# Designing a minibinder against Mucin-2

The target is Mucin-2 (MUC-2) from Bacillota, or possibly one domain of it.

Target sequence: MLPIHLILSGPQEAPYPNGGDEAYWMGQVAGALAAHLHAGGLSLAWGLPQGADGFTLALSSQASPPQREGRQKGPALLWRPGDALGRRAAEAIAFQLAQVYPQPELITLEEAPLESLPGPGVAVYLLYRDNPQDEAWLARSAGAAGKALAQGLGSLDG

Starting binder: MEAHEIIRSLLEELAEEGVEFELFEQEAPSENGVLRQYQMLRSFEDEADPEEYSHLRIIVDDGRFFYYDDRKKKEVSEEEAREVLRNFVEENR

Predicted structure:
């Protein structure tokens, strides 16, 4: 199994309307992710990977620009063109998120440059933190979201 | 010794004492460089629901230590961060 690294890639002090900040909520998801990986016999590697030595999940929320505040929602999963492992991860995670996100048709999959990732990886924009429905979903479902990430990543071992 | 190294050293010390906790670190960008989240999770060999595990989190950012009380981030001293970690271990042995 290729080592799995987690990066919290969002603006960590960004506030959420229901309280907490990006670090709080993505940390809640990260904790659930780590716990479910552990229950499946896997663990997150420490630190950043050095090139192809590991797989990276970059986890964050996103926010609409001010002129569209509150009007976008749904998880988005991105991988680099040509990154077959990143695409597999994105598809597996999207499938698992579809089981727990209220409007699974809004989950998007897209290729993106992801120049900041050091090797194979996936960027998960778990929600729009400025959308009231998405934030309410995260507030009640951070554990389920973390589980979905873990189940998607665990399928890469096969 | 840098602040993140202090927390990491303490976590390693607890692991060497045979304390059975899942230990992990996440890195994040911050306005002042790199923010690190250290999370300790009590491992239960036969527990079916990992969301029910005891969970502790310490953040290190710009040489400063933070702890979440509920959803409220509170800055703490190095001594307080060490005490929070040790108390978590004692309450969850």
């Amino acid at each position: 199994m290729l080592p799995i690294h987690l990066i919290l890639s969002g603006p960590q002090e960004a506030p959420y309307p229901n309280g907490g900040d990006e670090a709080y909520w993505m940390g809640q998801v990260a904790g659930a992710l780590a716990a479910h990986l552990h229950a499946g016999g896997l663990s997150l590697a420490w630190g950043l990977p050095q090139g192809a030595d590991g797989f990276t999940l970059a986890l964050s929320s996103q926010a609409s620009p001010p002129q569209r505040e509150g009007r976008q929602k749904g998880p988005a999963l991105l991988w680099r063109p040509g990154d077959a492992l990143g695409r597999r991860a994105a598809e597996a995670i999207a499938f698992q998120l579809a089981q727990v996100y209220p409007q699974p048709e809004l989950i998007t999959l897209e290729e993106a440059p992801l120049e900041s990732l050091p090797g194979p990886g996936v960027a998960v924009y778990l929600l729009y933190r400025d959308n009231p429905q998405d934030e309410a979903w995260l507030a009640r479902s951070a554990g389920a979201a973390g589980k979905a990430l873990a189940q998607g990543l665990g399928s890469l071992d096969g | 010794m840098e602040a993140h190294e202090i927390i990491r050293s303490l976590l390693e010390e607890l692991a060497e004492e045979g304390v059975e906790f899942e230990l992990f670190e996440q890195e994040a960008p911050s306005e002042n460089g790199v923010l690190r989240q250290y999370q300790m999770l009590r491992s239960f060999e036969d527990e079916a629901d990992p969301e029910e595990y005891s969970h502790l989190r310490i953040i290190v950012d710009d040489g400063r230590f933070f702890y979440y009380d509920d959803r409220k981030k509170k800055e703490v001293s190095e001594e307080e961060a060490r005490e929070v970690l040790r108390n978590f271990v004692e309450e969850n042995r």

All structures and outcomes here are computed by a structural model and have not been verified by experiment.

## 1. R57Q

What happens when Arg57, on the binder's third strand, becomes glutamine?

Predicted binding is stronger. Arginine hydrogen-bonds to the target's Gln28 and the backbone of Ala23 and Tyr24, and packs against Tyr24 and Gly27. Glutamine keeps only the Ala23 bond, so local contacts do not explain the gain. The shorter, neutral side chain may let the binder settle better: the pose shifts, and binder residues Gln26 and Glu31 gain hydrogen bonds to the target's Leu8 and Glu13, respectively. This becomes the working design.

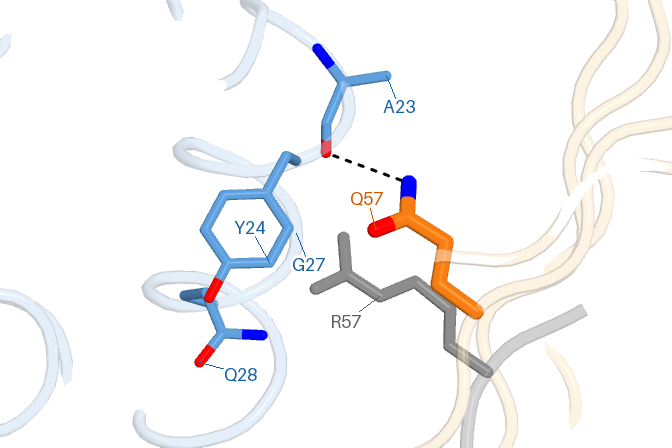
R57Q beside target residues Ala23, Tyr24, Gly27 and Gln28, with the old side chain in gray, the new one in orange and the target's residues in blue. The close-ups each come from a single predicted structure, whose polar contacts are dashed; the description keeps to bonds found in a majority of the models.

## 2. R71K

How does lysine compare with arginine at binder loop position 71?

Predicted binding is about the same. Lysine keeps the positive charge, the hydrogen bond to the backbone of the target's Asn18, and the packing against Gly19 and Tyr24. It loses Trp25, apparently a dispensable contact. The working design retains Arg71.

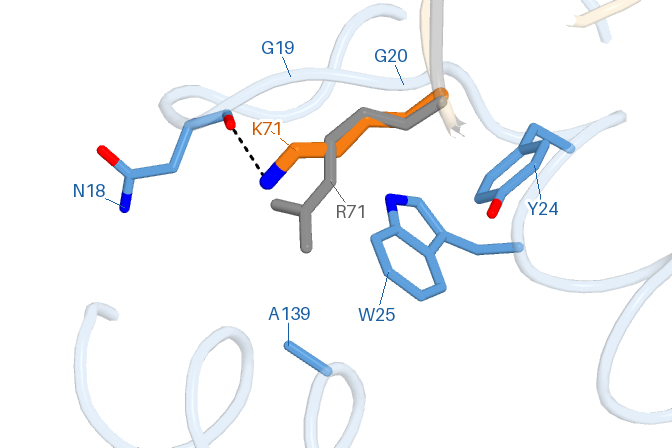
R71K with target residues Asn18, Gly19, Gly20, Tyr24, Trp25 and Ala139.

## 3. D70E

What does lengthening the neighboring Asp70 to glutamate do?

The substitution is expected to leave affinity essentially unchanged. Aspartate hydrogen-bonds to the target's Tyr24 through both backbone and side chain, whereas glutamate only grazes it. These loop bonds seem to contribute little, and Asp70 stays.

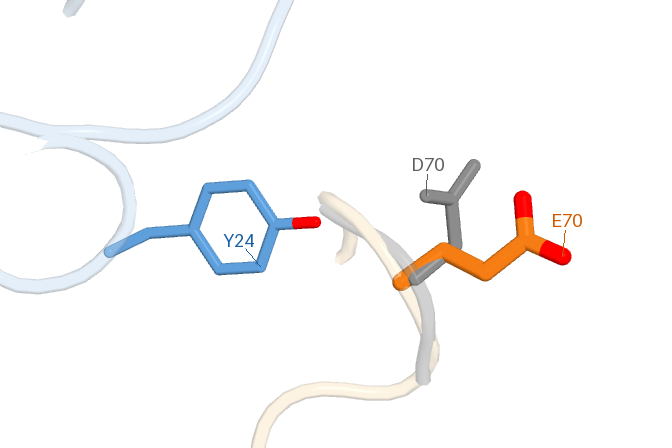
D70E next to the target's Tyr24.

## 4. E31P

What is the effect of proline in place of Glu31, in the loop after the binder's first strand?

It is predicted to impair binding. Glu31 uses its backbone to hydrogen-bond to the target's Glu13, which proline scarcely reaches. The binder's Ala28 also leaves the target's Gln12, and Asp70 loses a bond to Tyr24. Proline restricts the backbone and lacks an amide hydrogen, so it may keep the loop from fitting. The substitution is dropped.

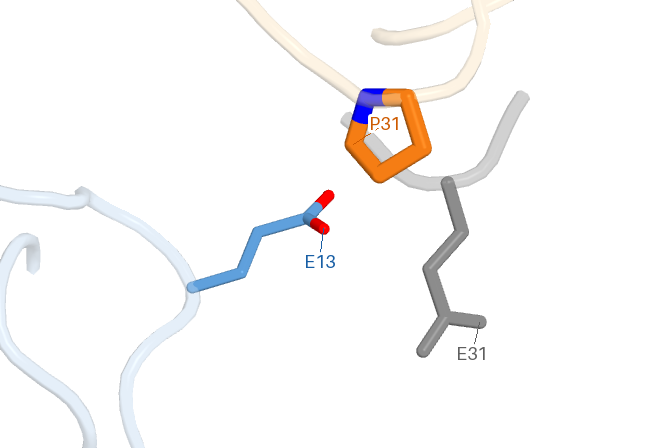
E31P next to the target's Glu13.

## 5. Q26F

How does the design fare with phenylalanine replacing Gln26 on the binder's first strand?

Predicted binding hardly changes. Glutamine packs on the target's Leu8 and hydrogen-bonds to its backbone. Phenylalanine gives up that bond but fills a hydrophobic patch of Leu6, Leu8, Ala30, Gly31, Ala34 and Leu44.

The pose shifts: the binder's Glu27 gains a backbone bond with Leu8, while its Glu31 and Leu35 lose contact with the target's Glu13. The gains and losses plausibly cancel, and Gln26 remains.

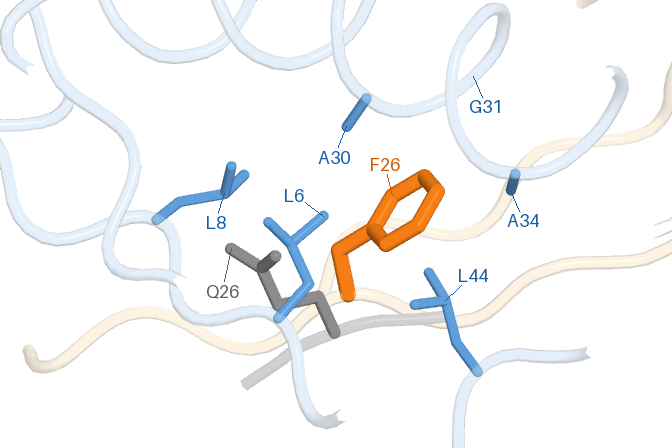
Q26F with target residues Leu6, Leu8, Ala30, Gly31, Ala34 and Leu44, the old binder overlaid on the new pose.

## 6. F44D

What follows when Phe44, in a binder loop, becomes aspartate?

Predicted binding is weaker. The ring rests against Ala35 and His38 on the target's helix, while aspartate makes no lasting contact. The binder's Gln26 also loses its bond to the target's Leu8, although Lys73 gains a salt bridge to Asp21. A small, charged side chain is probably a poor replacement for this nonpolar packing, so Phe44 is kept.

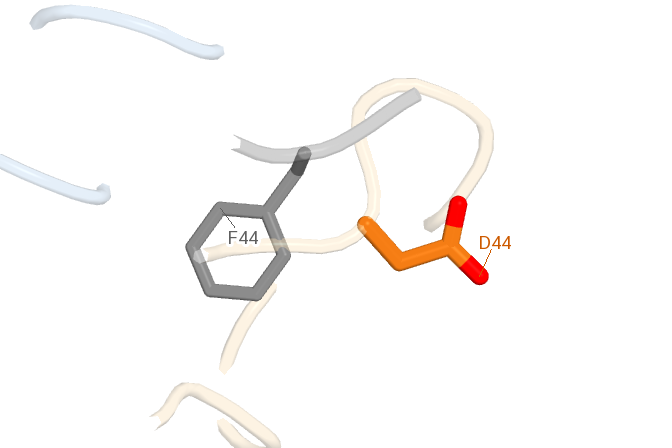
F44D, with the old binder overlaid on the new pose and no target residue near enough to be drawn.

## 7. Q57M

What if the binder's Gln57 becomes methionine?

Little change in affinity is expected. Glutamine's hydrogen bond to the backbone of the target's Ala23 gives way to packing against the same residue. Methionine is similar in size but nonpolar, and in this design the exchange appears roughly even. The working design keeps Gln57.

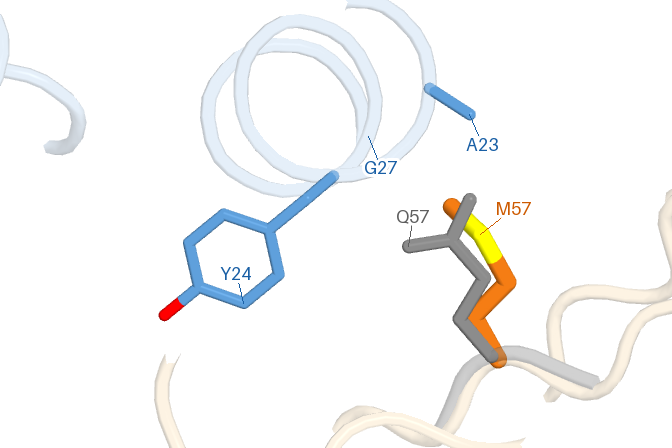
Q57M beside target residues Ala23, Tyr24 and Gly27.

## 8. H55L

How does leucine perform in place of His55 on the binder's third strand?

The substitution is expected to enhance affinity. Histidine packs against the target's Gly27, whereas leucine lies against Gln28 and Gly31. Glycine leaves the helix surface exposed, which likely suits a nonpolar side chain.

Neighboring contacts adjust as well. The binder's Gln39 now packs on Gly27 and hydrogen-bonds to its backbone, and Leu41 moves from the target's Gly31 to Ala34. Binder residues Phe44 and Pro50 lose contact with Ala35. The working design now carries R57Q+H55L.

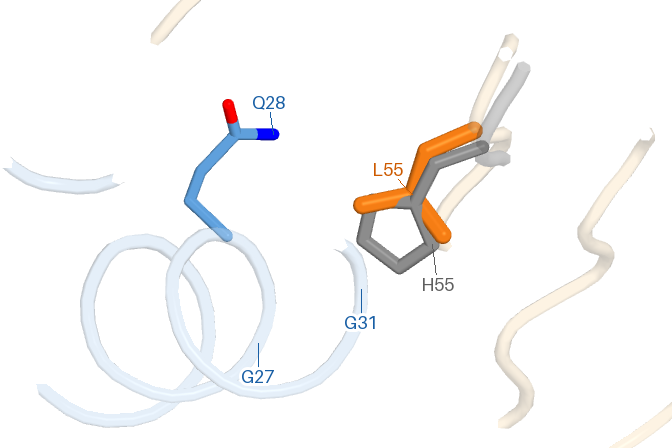
H55L beside target residues Gly27, Gln28 and Gly31.

## 9. E51D

What comes of shortening Glu51, in a binder loop, to aspartate?

Predicted binding stays level. Glutamate forms a salt bridge with the target's Lys147, and aspartate hydrogen-bonds to His36 instead. Either acid finds a polar partner, which may be why they look interchangeable. Glu51 is retained.

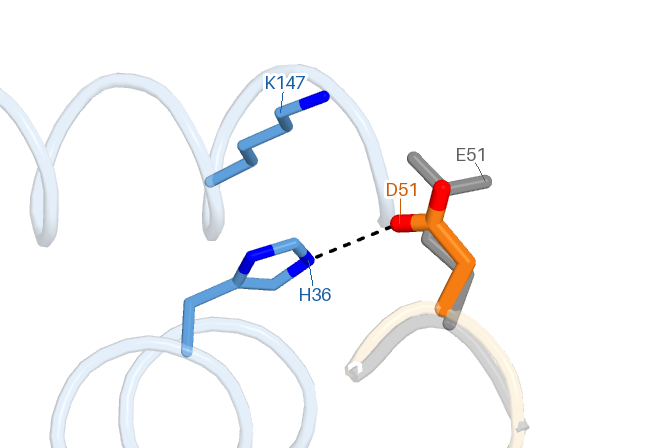
E51D with target residues His36 and Lys147.

## 10. A28G

What happens if Ala28, on the binder's first strand, loses its methyl group?

No clear effect on binding is predicted. Alanine packs on the target's Gln12, while glycine only brushes Gln12 and Leu8. The binder's Gln26 loses its bond to Leu8, and contact with the target's Trp46 passes from binder residues Phe24 and Gln26 to Leu23 and Glu25. The strand seems able to compensate, and Ala28 stays.

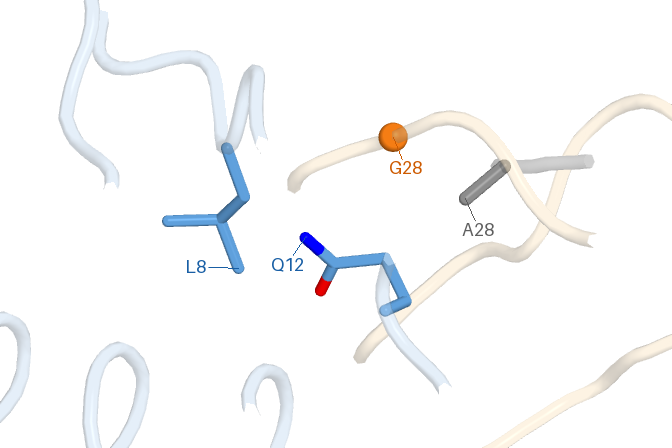
A28G beside target residues Leu8 and Gln12.

## 11. E22V

How does valine compare with Glu22 on that same strand?

Predicted binding is much weaker. Glutamate both packs on the target's His38 and hydrogen-bonds to it, but valine can only pack. Losses extend across the interface: binder residues Leu35, Gln37 and Gln39 lose packing on the target's Glu13, Gln12 and Trp46, respectively. This suggests that the His38 bond helps hold the binder's sheet in position. The working design keeps Glu22.

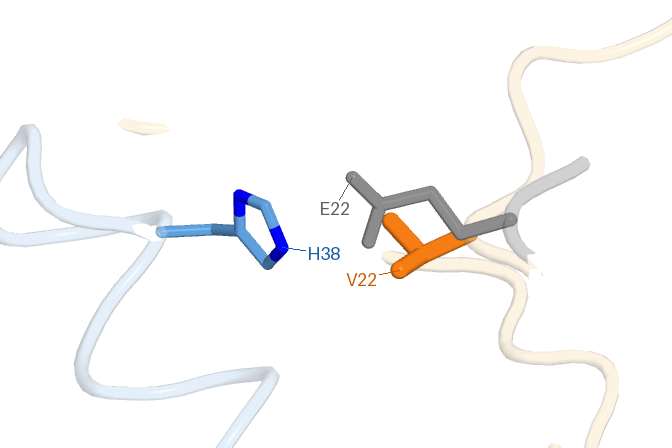
E22V next to the target's His38.

## 12. S30K

What does lysine do in place of Ser30, at the end of the binder's first strand?

It is expected to reduce affinity. Serine makes only glancing contact with the target's Glu13. Lysine packs against it but forms no salt bridge, despite the opposite charges. The binder's Glu31 and Leu35 lose contact with Glu13, and Gln26 loses its bond to Leu8.

The binder's Pro29 and Leu35 do gain contacts with the target's Gln12, and Lys73 pairs with Asp21. The longer side chain may force a poorer overall fit, though the contacts alone do not settle this. Ser30 remains.

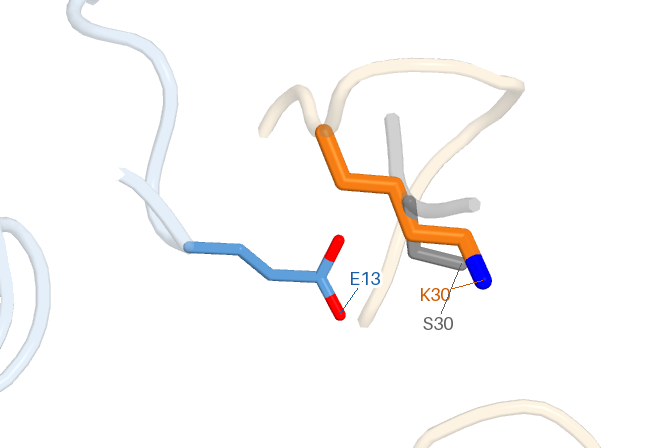
S30K next to the target's Glu13.

## 13. Q37M

What is the result of exchanging Gln37, on the binder's second strand, for methionine?

Predicted affinity is comparable. Glutamine hydrogen-bonds to the target's Gln12 and packs against it. Methionine keeps the packing and also reaches Leu8, a hydrophobic contact that may offset the missing bond. The substitution is not carried forward.

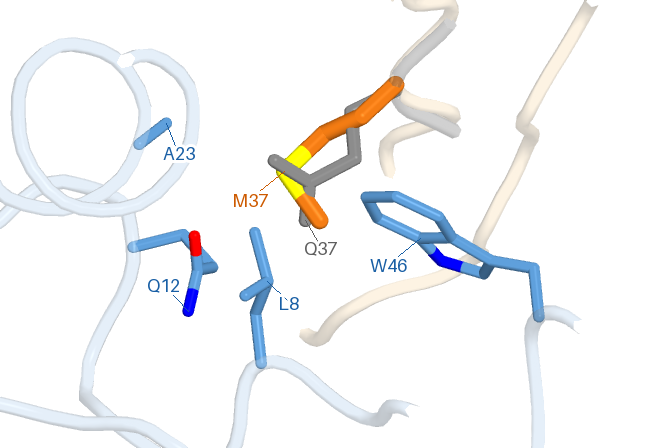
Q37M among target residues Leu8, Gln12, Ala23 and Trp46.

## 14. Q57F

How does the design respond to phenylalanine at binder position 57?

The substitution is predicted to impair binding. With Leu55 present, Gln57 hydrogen-bonds to the target's Gln28 and the backbone of Ala23 and Tyr24, and packs on Tyr24 and Gly27. Phenylalanine packs against Ala23, Tyr24 and Gly27 but supplies none of those bonds. It probably covers polar groups without satisfying them, and Gln57 stays.

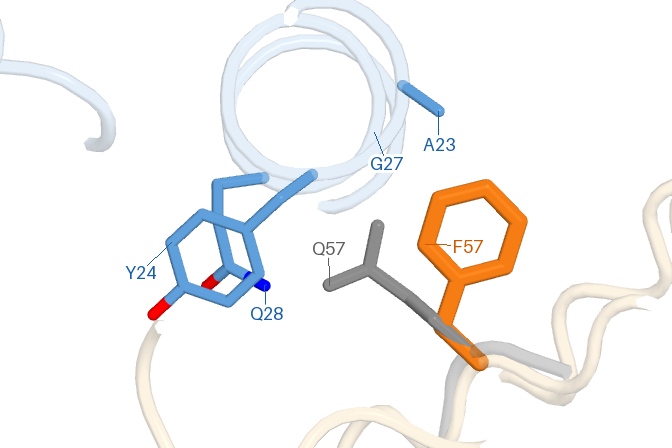
Q57F beside target residues Ala23, Tyr24, Gly27 and Gln28.

## 15. Q57M

What does methionine do at binder position 57 now that Leu55 is present?

Predicted binding is weaker. Methionine preserves the packing on the target's Tyr24 and Gly27 but loses the hydrogen bonds to Ala23, Tyr24 and Gln28. The same substitution made little difference in design 7, where glutamine bonded only to Ala23. With Leu55 nearby, glutamine apparently has more to lose, so it is kept.

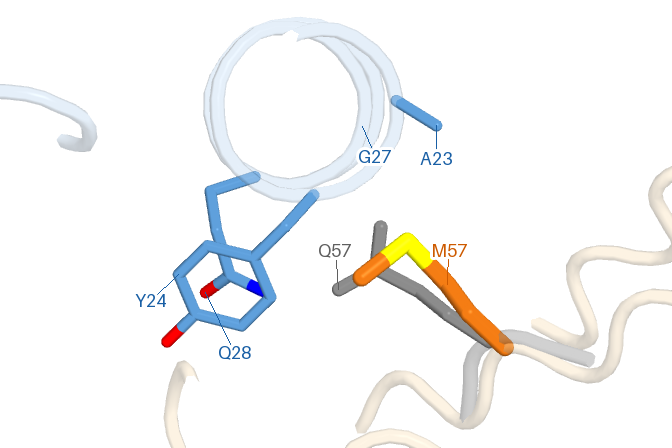
Q57M beside target residues Ala23, Tyr24, Gly27 and Gln28.

## What this target wants from a binder

The best design overall is design 8, carrying R57Q+H55L. Its predicted binding is much stronger than the starting binder's, and its interface is modelled with confidence.

Final binder: MEAHEIIRSLLEELAEEGVEFELFEQEAPSENGVLRQYQMLRSFEDEADPEEYSLLQIIVDDGRFFYYDDRKKKEVSEEEAREVLRNFVEENR

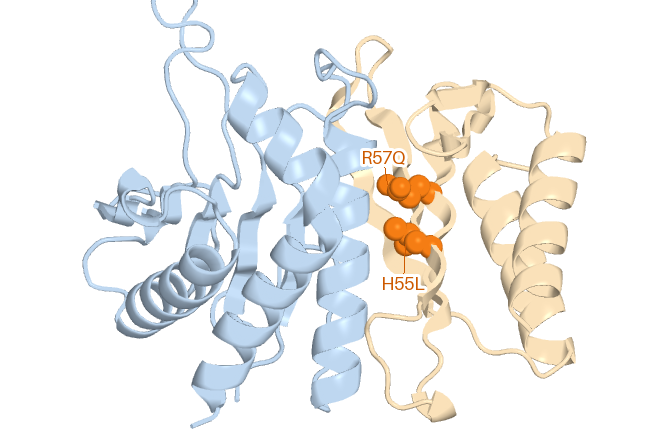
The whole final complex, with the target in pale blue, the binder in pale orange and the side chains that differ from the start as orange spheres.

The predictions favor a binder sheet lying against the target helix that includes Ala23 through Ala39. Binder position 55 does better with nonpolar leucine than histidine, facing the target's Gln28 and Gly31. Position 57 favors a neutral hydrogen-bonding side chain: glutamine outperforms arginine and, alongside Leu55, both methionine and phenylalanine. Position 22 favors glutamate bonding to the target's His38, and replacing it with valine brings the largest predicted loss.

The predictions also argue against proline at binder position 31 and lysine at 30, both near the target's Glu13, and against aspartate in place of Phe44. Binder positions 26, 28, 37, 51, 70 and 71 each tolerate the one alternative tried, with no predicted benefit. Broader packing alone is not reliably favored, especially where it costs a hydrogen bond.